Sequence variants of a minibinder against a Bacteroidota eRF1 domain-containing protein

The target was an eRF1 domain-containing protein from Bacteroidota, or possibly one domain of it: MALKEKIKKLATVTAGPCVSISLNTHRTRPASDKDKILLKNLLSQAEKQIVAEYGKRTVAPLLEKIATVENRVNENNNLDSLHVFLSNDMEEIIRTSWTVPEDRLNVSSTFNLRPLIKAYNRSKEYLILVLSQGGVQLYKALGDGIEEEVKSDGFPFEGSPYYIPNRAERSDAKRVDDLVREFFNQVDKAVVKVNQETELECVVVSTEDNFSKLMQVADKPDIYIGYTSIDYNNSKPHDVVKPGWEIMKQYMHEHRSEAIVEMKEAISKHKVLTDLQEIYRAAIDGNGEMLIVYDKFSQPVRMIDERNFELVQDTNQPDVINDIVSEIAWEVVSKGGKVFFTMQDEIKELDKIALKTRY

The starting design was a 75-residue minibinder: DRDFVIYVANNMLDVAKDPRIRATAQRIKEAAQRGDLDELEKRIEEVEELLKNSDDELLKLMLQFFQFMLEYMQR

Predicted complex (target, then binder):
């Protein structure tokens, strides 16, 4: 199950108590030996807190999961963080390639999903177009993982008519180049249709020459953020996603500062919301184009109805959503908006949260 | 789609000297223009047979483009 679907599943749970554990983990010994000890301590704290607050009878299934979940954590699969989510009806164990600022235990009526939402947001969805000896494939990726192969709008194209040995030595090289460019025009039209549905950027896996020819015919060249090459005999998704992710990471690094400038410009167009209630409504309506939020900002609320809430201070009540800010972030990113968690002073003139609307 | 097949057929007409290949390329063009996939398949198979023992790498490349697009259009 992909990370997005796991977050969706966890976000629907409102029948507390919900235990959320997040901790940094280490890929090698001896540092990884401490990870087990920390997890055991957090589970012990969760058990004590749950028994004290709820007693044993109503939470017996949850207590069983707390007592046994460590047996289901495989230390040989360590990444940079471990996340454990437990309730009477649910158990999820998730690893990410991102550290967390601090190890955390949360017991609430809902799961604390901010660490996963941040990991998902940092992993960025994108497209990978492969022009290999095995044909033309298009993948939807999240970070360094393939989520799915696109099997629509003509994808996959079977065969590799653009693979022509010794092409530069041919007496007909100009005509061959023209034929290949026209073929890439058809591929580009298919990619443009997928981009219109997803709004995702695309990394191209191809030779430099084939990428250049694609760019010569691209209707929307800004869709294609770069290229990387691999051995043409290697067309499997596993082998293309890591090089593709390096291109995407570099792209995101180069364009991070543009988000703050974009938000400030949008203020003059009356497309920026700063009121938490208005931001929430826009987010659930799919009207959130870009959210900038102070990383340490969280706000417990009580829902009045599906679109309205009241601010509360006490998080220990069973009808309180622990953090509406995380819900807003999830609604924006899951519906194709951009989310930036920041510690920088750049947002303080917008208070702690600002949303650029689509309309 | 059809426009690409027509483009390739015109290129084959520009370079092919064999009257049989030229006649078949014209039929490919006409089949693509009217969306007749059965006729298109038949004519592409005919040009494949005509090129079976050919040394003309450019015509064989055009055949590969025809075969690629036929499979795409038949999905």
């Amino acid at each position: 199950m992909a990370l997005k679907e796991k977050i969706k599943k966890l976000a629907t749970v409102t029948a507390g108590p919900c235990v959320s554990i997040s901790l940094n983990t280490h890929r090698t010994r001896p540092a990884s030996d401490k990870d087990k000890i920390l997890l055991k301590n957090l589970l012990s704290q969760a058990e004590k807190q749950i028994v004290a607050e709820y007693g044993k009878r109503t939470v017996a299934p949850l207590l069983e999961k707390i007592a046994t979940v460590e047996n289901r954590v495989n230390e040989n699969n360590n990444l940079d963080s471990l996340h454990v989510f437990l309730s009477n009806d649910m158990e999820e164990i998730i690893r990410t390639s991102w550290t967390v600022p601090e190890d955390r235990l949360n017991v609430s009526s809902t799961f604390n999903l901010r660490p996963l939402i941040k990991a998902y947001n940092r992993s960025k969805e994108y497209l990978i177009l492969v022009l290999s000896q095995g044909g033309v494939q298009l993948y939807k990726a999240l970070g360094d993982g393939i989520e799915e192969e696109v099997k629509s709008d003509g994808f996959p194209f079977e065969g590799s008519p653009y693979y022509i040995p010794n092409r530069a030595e041919r007496s007909d090289a100009k005509r061959v180049d023209d034929l290949v460019r026209e073929f890439f025009n058809q591929v580009d039209k298919a990619v443009v249709k997928v981009n219109q549905e997803t709004e995702l950027e695309c990394v191209v896996v191809s030779t430099e020459d084939n990428f250049s020819k694609l760019m010569q015919v691209a209707d929307k060249p800004d869709i294609y953020i770069g290229y990387t090459s691999i051995d043409y005999n290697n067309s499997k998704p596993h082998d293309v996603v890591k090089p593709g992710w390096e291109i995407m990471k570099q792209y995101m690094h180069e364009h991070r500062s543009e988000a703050i400038v974009e938000m400030k410009e949008a203020i003059s167009k009356h497309k920026v919301l700063t009121d938490l209630q208005e931001i929430y409504r826009a987010a659930i309506d799919g009207n959130g184009e870009m959210l900038i939020v102070y990383d340490k900002f969280s706000q417990p609320v009580r829902m009045i109805d599906e679109r309205n809430f009241e601010l509360v201070q006490d998080t220990n009540q069973p009808d309180v959503i622990n953090d509406i800010v995380s819900e807003i972030a999830w609604e924006v990113v899951s519906k194709g908006g951009k989310v930036f968690f920041t510690m920088q002073d750049e947002i303080k003139e917008l208070d702690k949260i600002a949303l650029k609307t689509r309309y | 789609d059809r426009d690409f097949v027509i483009y390739v057929a015109n290129n084959m007409l520009d370079v092919a000297k064999d009257p049989r290949i030229r006649a078949t390329a014209q039929r490919i063009k006409e089949a693509a223009q009217r969306g007749d996939l059965d006729e298109l398949e038949k004519r592409i198979e005919e040009v494949e047979e005509l090129l079976k023992n050919s040394d003309d790498e450019l015509l064989k490349l055009m055949l590969q483009f025809f075969q690629f697009m036929l499979e795409y259009m038949q999905r």

All structures and outcomes described here were computed predictions, and none was measured in an experiment.

Trial 1, F4R, was predicted to be neutral. In the binder's first helix, F4 had rested against target E182, F183 and Q186. Arginine gave up F183 but formed a salt bridge with E182 and a hydrogen bond to target N185, while coming close to the like charge of target K189. These gains and costs may have cancelled out. The starting design remained the parent sequence, the best design so far and the one on which the next mutation was made.

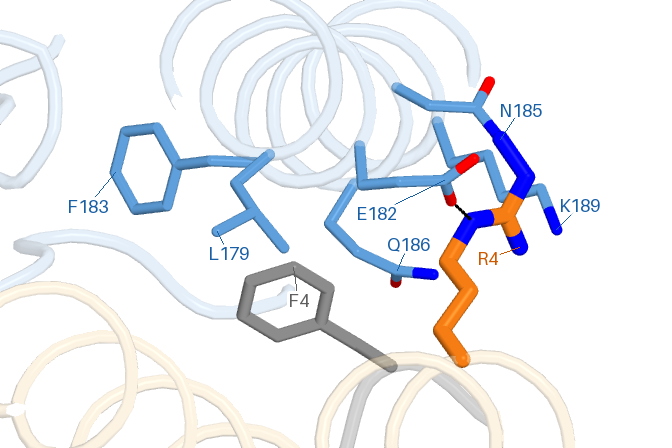
F4R near target E182, F183, N185, Q186 and K189, with the old side chain in gray, the new one in orange and target residues in blue. Here and below, any dashes link polar atoms that lie close in one sampled model; the discussion ignores those that don't recur across predictions.

In trial 2, F4Q left predicted affinity about the same and was not kept. Glutamine replaced the ring's packing with a hydrogen bond to target Q186. Together with the arginine result, this suggested that position 4 could trade nonpolar contact for polar bonds at little cost.

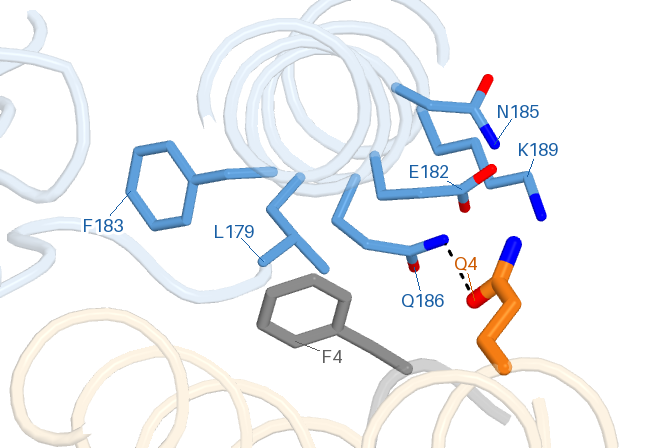
F4Q beside target E182, F183 and Q186.

Trial 3 introduced D1M, and predicted affinity rose sharply. At the binder's N-terminus, D1 had made a backbone hydrogen bond to target Q186. Methionine instead lay against target F157 and Q186, and binder Y72 gained a hydrogen bond to the backbone of target G154. A flexible, nonpolar side chain probably suited the neighborhood of an aromatic ring better than a charged one did. D1M entered the parent sequence.

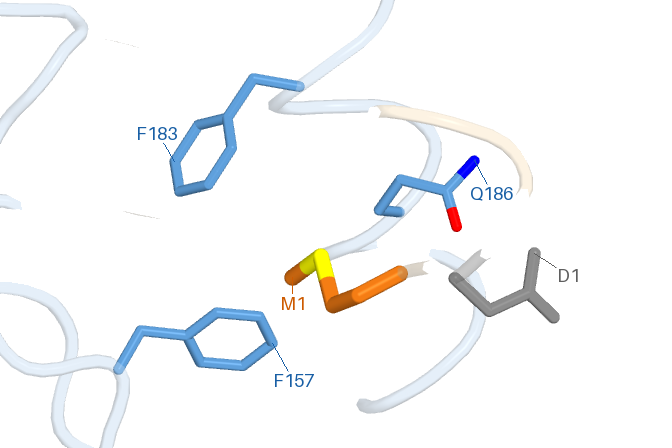
D1M with target F157, F183 and Q186.

Trial 4 introduced D14L, and predicted affinity fell sharply. D14, in the binder's first helix, had formed a salt bridge with target R175. With leucine there, the binder could not be placed reliably on the target. Leucine cannot pair with a charge, so the lost salt bridge was a plausible cause, although the uncertain structure could not confirm it. D14 was retained.

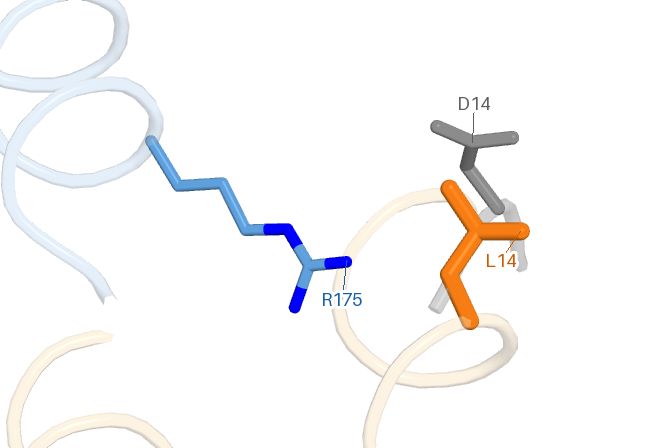
D14L and target R175.

M1F, in trial 5, made no appreciable difference to the prediction. Where methionine had touched target F157 and Q186, phenylalanine only grazed Q186, and the hydrogen bond from binder Y72 to target G154 disappeared. Because these losses cost so little, the earlier gain may have owed more to removing aspartate than to any particular fit of methionine. The parent sequence kept M1.

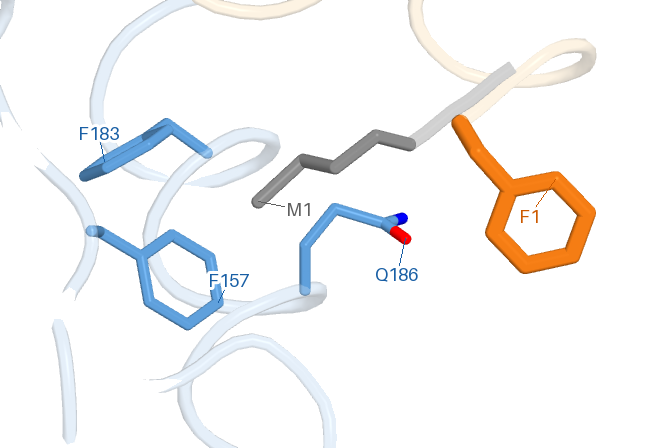
M1F near target F157, F183 and Q186.

Trial 6, F68V, came out ahead in the prediction. In the binder's fourth helix, F68 had contacted the target loop at F157, E158, G159 and P161, as well as F183 in a target helix. Valine kept all of these except E158, while binder M69 now reached F183 and binder E71 settled against E158. The smaller side chain may have let its neighbors approach the target more closely. F68V was carried forward with D1M.

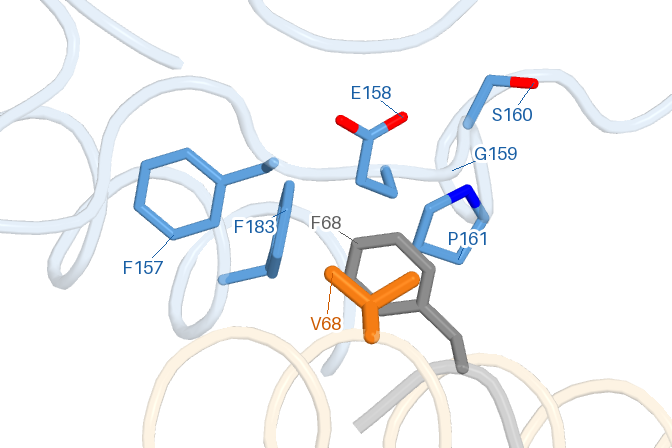
F68V among target F157, E158, G159, P161 and F183.

In trial 7, V15E was predicted to be neutral. V15, in the binder's first helix, had leaned on target R175. Glutamate preserved that contact and added a salt bridge, but binder D14 lost its own bridge to the same arginine. One charge pair had apparently just replaced another, and the mutation was set aside.

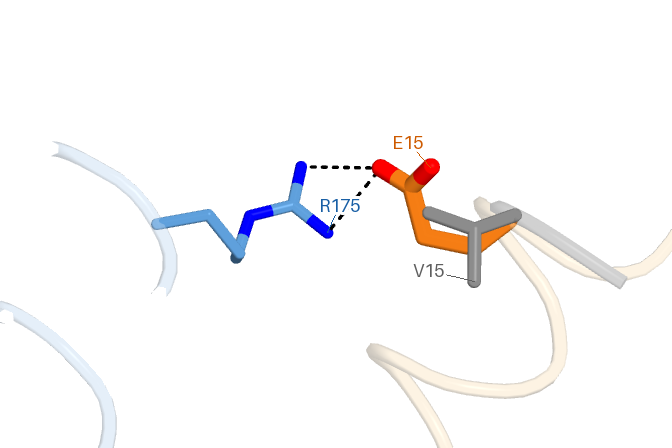
V15E beside target R175.

Trial 8 tested Y7F, and predicted affinity held steady. Y7, also in the binder's first helix, had lain against target L179 and E182. Phenylalanine kept both and added target D178, while elsewhere binder E57 formed a salt bridge with target R170. The tyrosine hydroxyl therefore seemed dispensable, but the added contacts brought no clear benefit, and Y7 stayed.

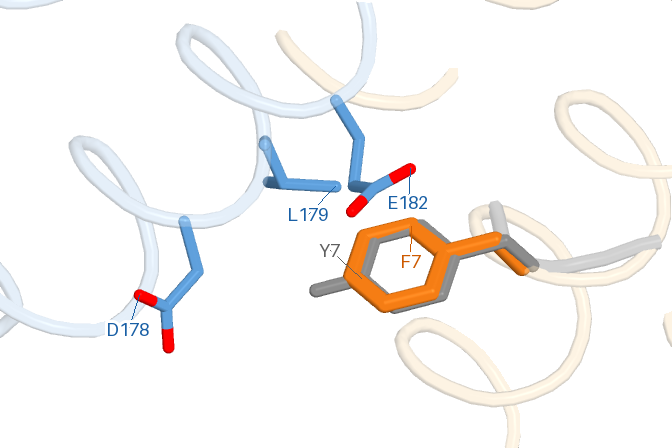
Y7F with target D178, L179 and E182.

N11W, in trial 9, was predicted to be strongly deleterious. From the binder's first helix, N11 had hydrogen-bonded to target R175 and touched target L179. The tryptophan variant yielded no trustworthy binding arrangement, so its contacts could not be read. A bulky ring lacking asparagine's hydrogen-bond-accepting oxygen probably fitted this spot poorly. The parent sequence was unchanged.

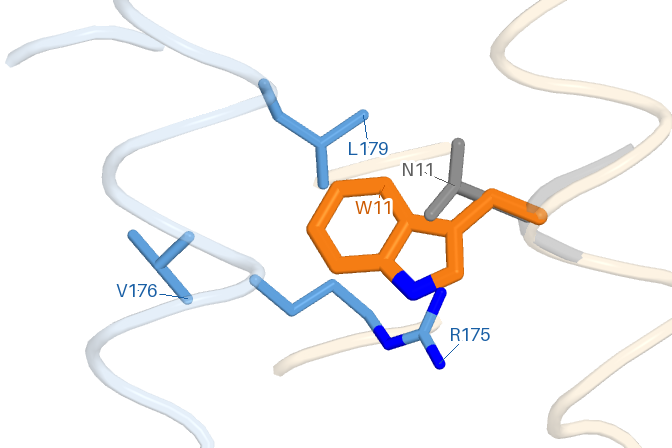
N11W laid onto the parent sequence's pose, near target R175, V176 and L179.

Trial 10, N11Y, brought a large predicted loss and was discarded. Tyrosine did rest against target R175 and L179, but the hydrogen bond to R175 was gone. Both aromatic replacements pointed to a preference for a compact polar residue, although neither separated the cost of extra bulk from that of losing the bond.

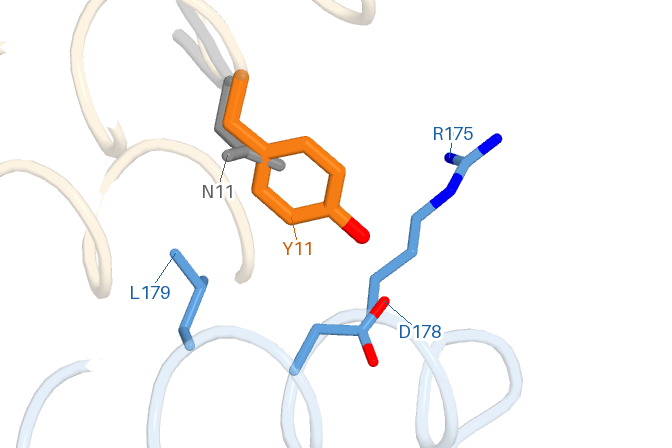
N11Y near target R175, D178 and L179.

With Y72V in trial 11, predicted affinity increased. Y72, late in the binder's fourth helix, had touched target G154. Valine contacted both G154 and target F157, and binder M69 also reached F157, while binder M1 lost contact with target Q186. As at position 68, replacing a ring with a small branched side chain may have seated the helix more snugly against the target loop. Y72V joined D1M and F68V in the parent sequence.

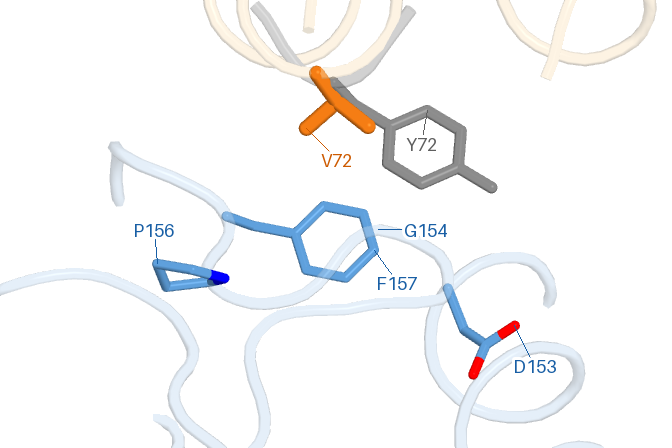
Y72V beside target D153, G154, P156 and F157.

With R75V in trial 12, predicted affinity decreased steeply. R75, the binder's C-terminal residue, had hydrogen-bonded to the backbone of target G154, F155 and P156 and lain along P156. Valine found no lasting contact, the binder shifted, and binder L61 lost target I164 while binder V68 lost target P161 and F183. Arginine's long reach and hydrogen-bond donors, both absent from valine's side chain, probably helped hold the fourth helix in place. R75 was retained.

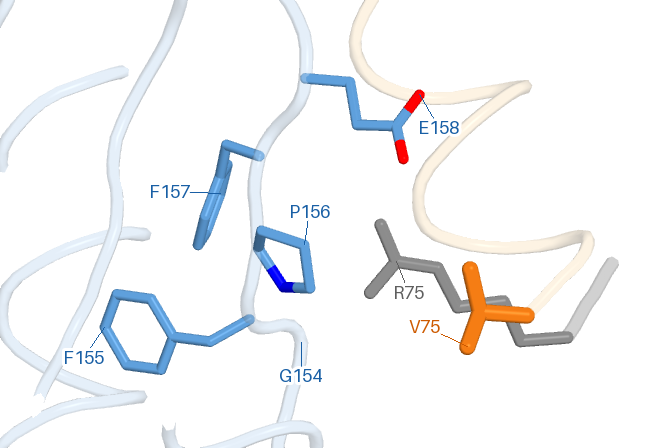
R75V alongside target G154, F155, P156, F157 and E158.

Trial 13, F65L, came out level with the parent sequence in the prediction. In the binder's fourth helix, F65 had contacted target P161, L179, V180 and F183, and leucine kept all but V180. Binder Q64 gained contact with P161, while binder L61, V68 and M69 each lost some packing. A smaller hydrophobic residue seemed adequate here, but it was not adopted.

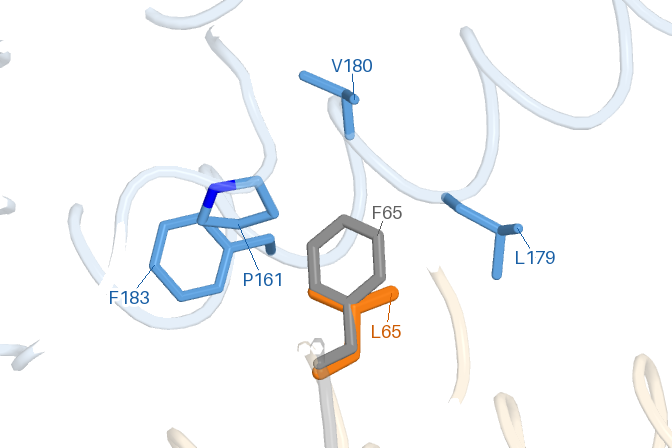
F65L among target P161, L179, V180 and F183.

Trial 14 applied Y7F to the updated parent sequence and gave neither a predicted gain nor a loss. Phenylalanine again added target D178 to the existing contacts with target L179 and E182. The same result in a second background strengthened the inference that the hydroxyl contributed little. Y7 remained.

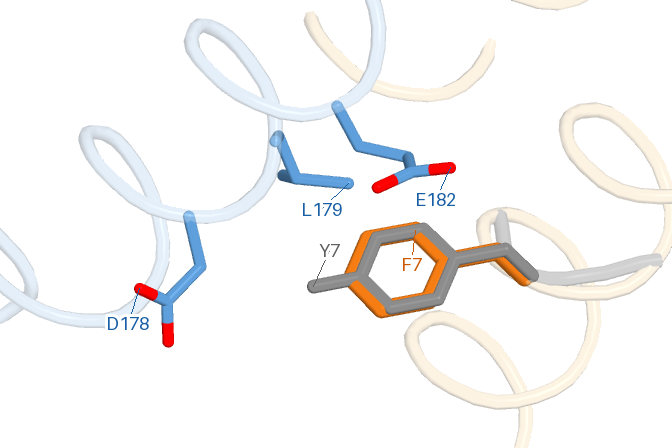
Y7F beside target D178, L179 and E182.

R75K, in trial 15, left predicted affinity essentially unchanged and was not carried forward. Lysine kept the hydrogen bond to the backbone of target P156, though not those to target G154 and F155. Set against the valine result, this suggested that a long, positively charged donor reaching the loop was enough, even without arginine's full network.

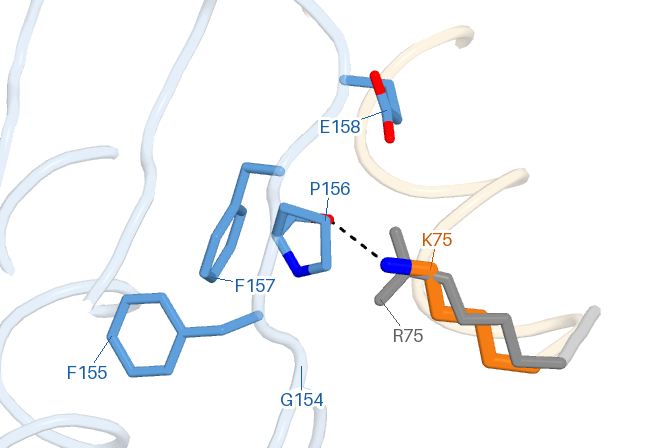
R75K with target G154, F155 and P156.

Trial 16, L61F, was predicted to be neutral. In the binder's fourth helix, L61 had touched target P161, I164 and V176. Phenylalanine kept I164 and V176 and exchanged P161 for target P165 and L179. Binder N11 and M62 gained packing against target R175, and binder E57 against target R167, but binder L58 lost target D172 and R175. The larger ring seemed only to redistribute contact, and L61 stayed.

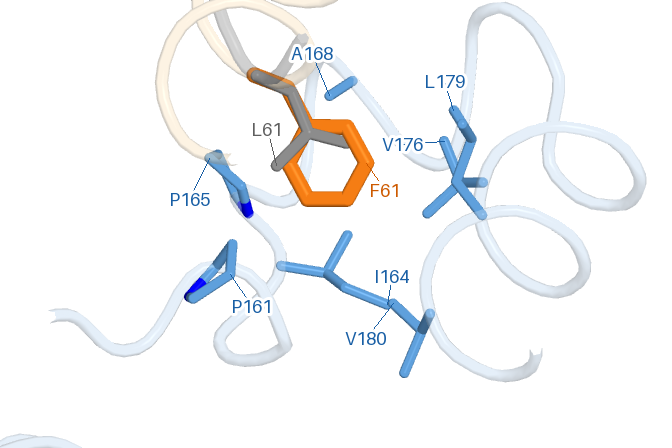
L61F among target P161, I164, P165, V176 and L179.

The best design overall carried D1M/F68V/Y72V and had a confidently modelled interface, with predicted affinity far above that of the start. Its sequence was: MRDFVIYVANNMLDVAKDPRIRATAQRIKEAAQRGDLDELEKRIEEVEELLKNSDDELLKLMLQFFQVMLEVMQR

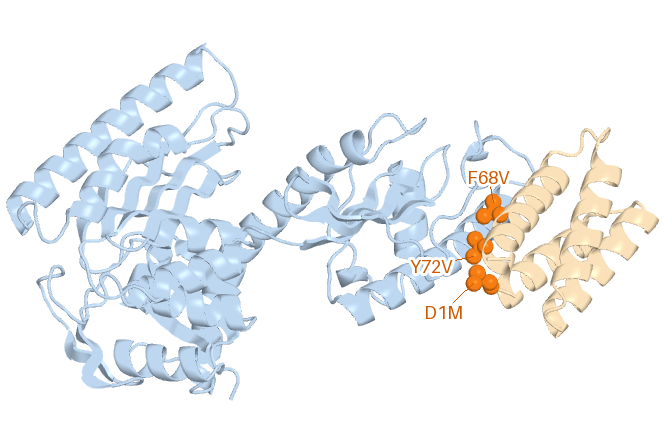
The whole final complex, with the target in pale blue, the binder in pale orange and the side chains of D1M/F68V/Y72V as orange spheres.

Taken together, the predictions favored a hydrophobic center flanked by polar anchors. Binder F4, Y7, L61, M62 and F65 covered the target helix around V176, L179 and F183, while binder V68, M69 and V72 met the loop around target F157. Small nonpolar side chains were favored over aromatic rings at binder positions 68 and 72. Leucine and phenylalanine served about equally at 61 and 65, as did tyrosine and phenylalanine at 7, and position 4 accepted arginine or glutamine. At position 1, a nonpolar residue was favored over aspartate, although M1 was not among the final interface contacts, which left that large effect partly unexplained.

For the anchors, the predictions favored a compact hydrogen-bond acceptor at binder position 11 and an acidic residue at 14, both facing target R175, along with arginine or lysine at 75 to reach the target backbone around P156. A further acid at binder position 15 offered no clear advantage. The changes to avoid, each giving a large predicted loss, were an aromatic ring at 11 and a nonpolar replacement for the charged side chain at 14 or 75.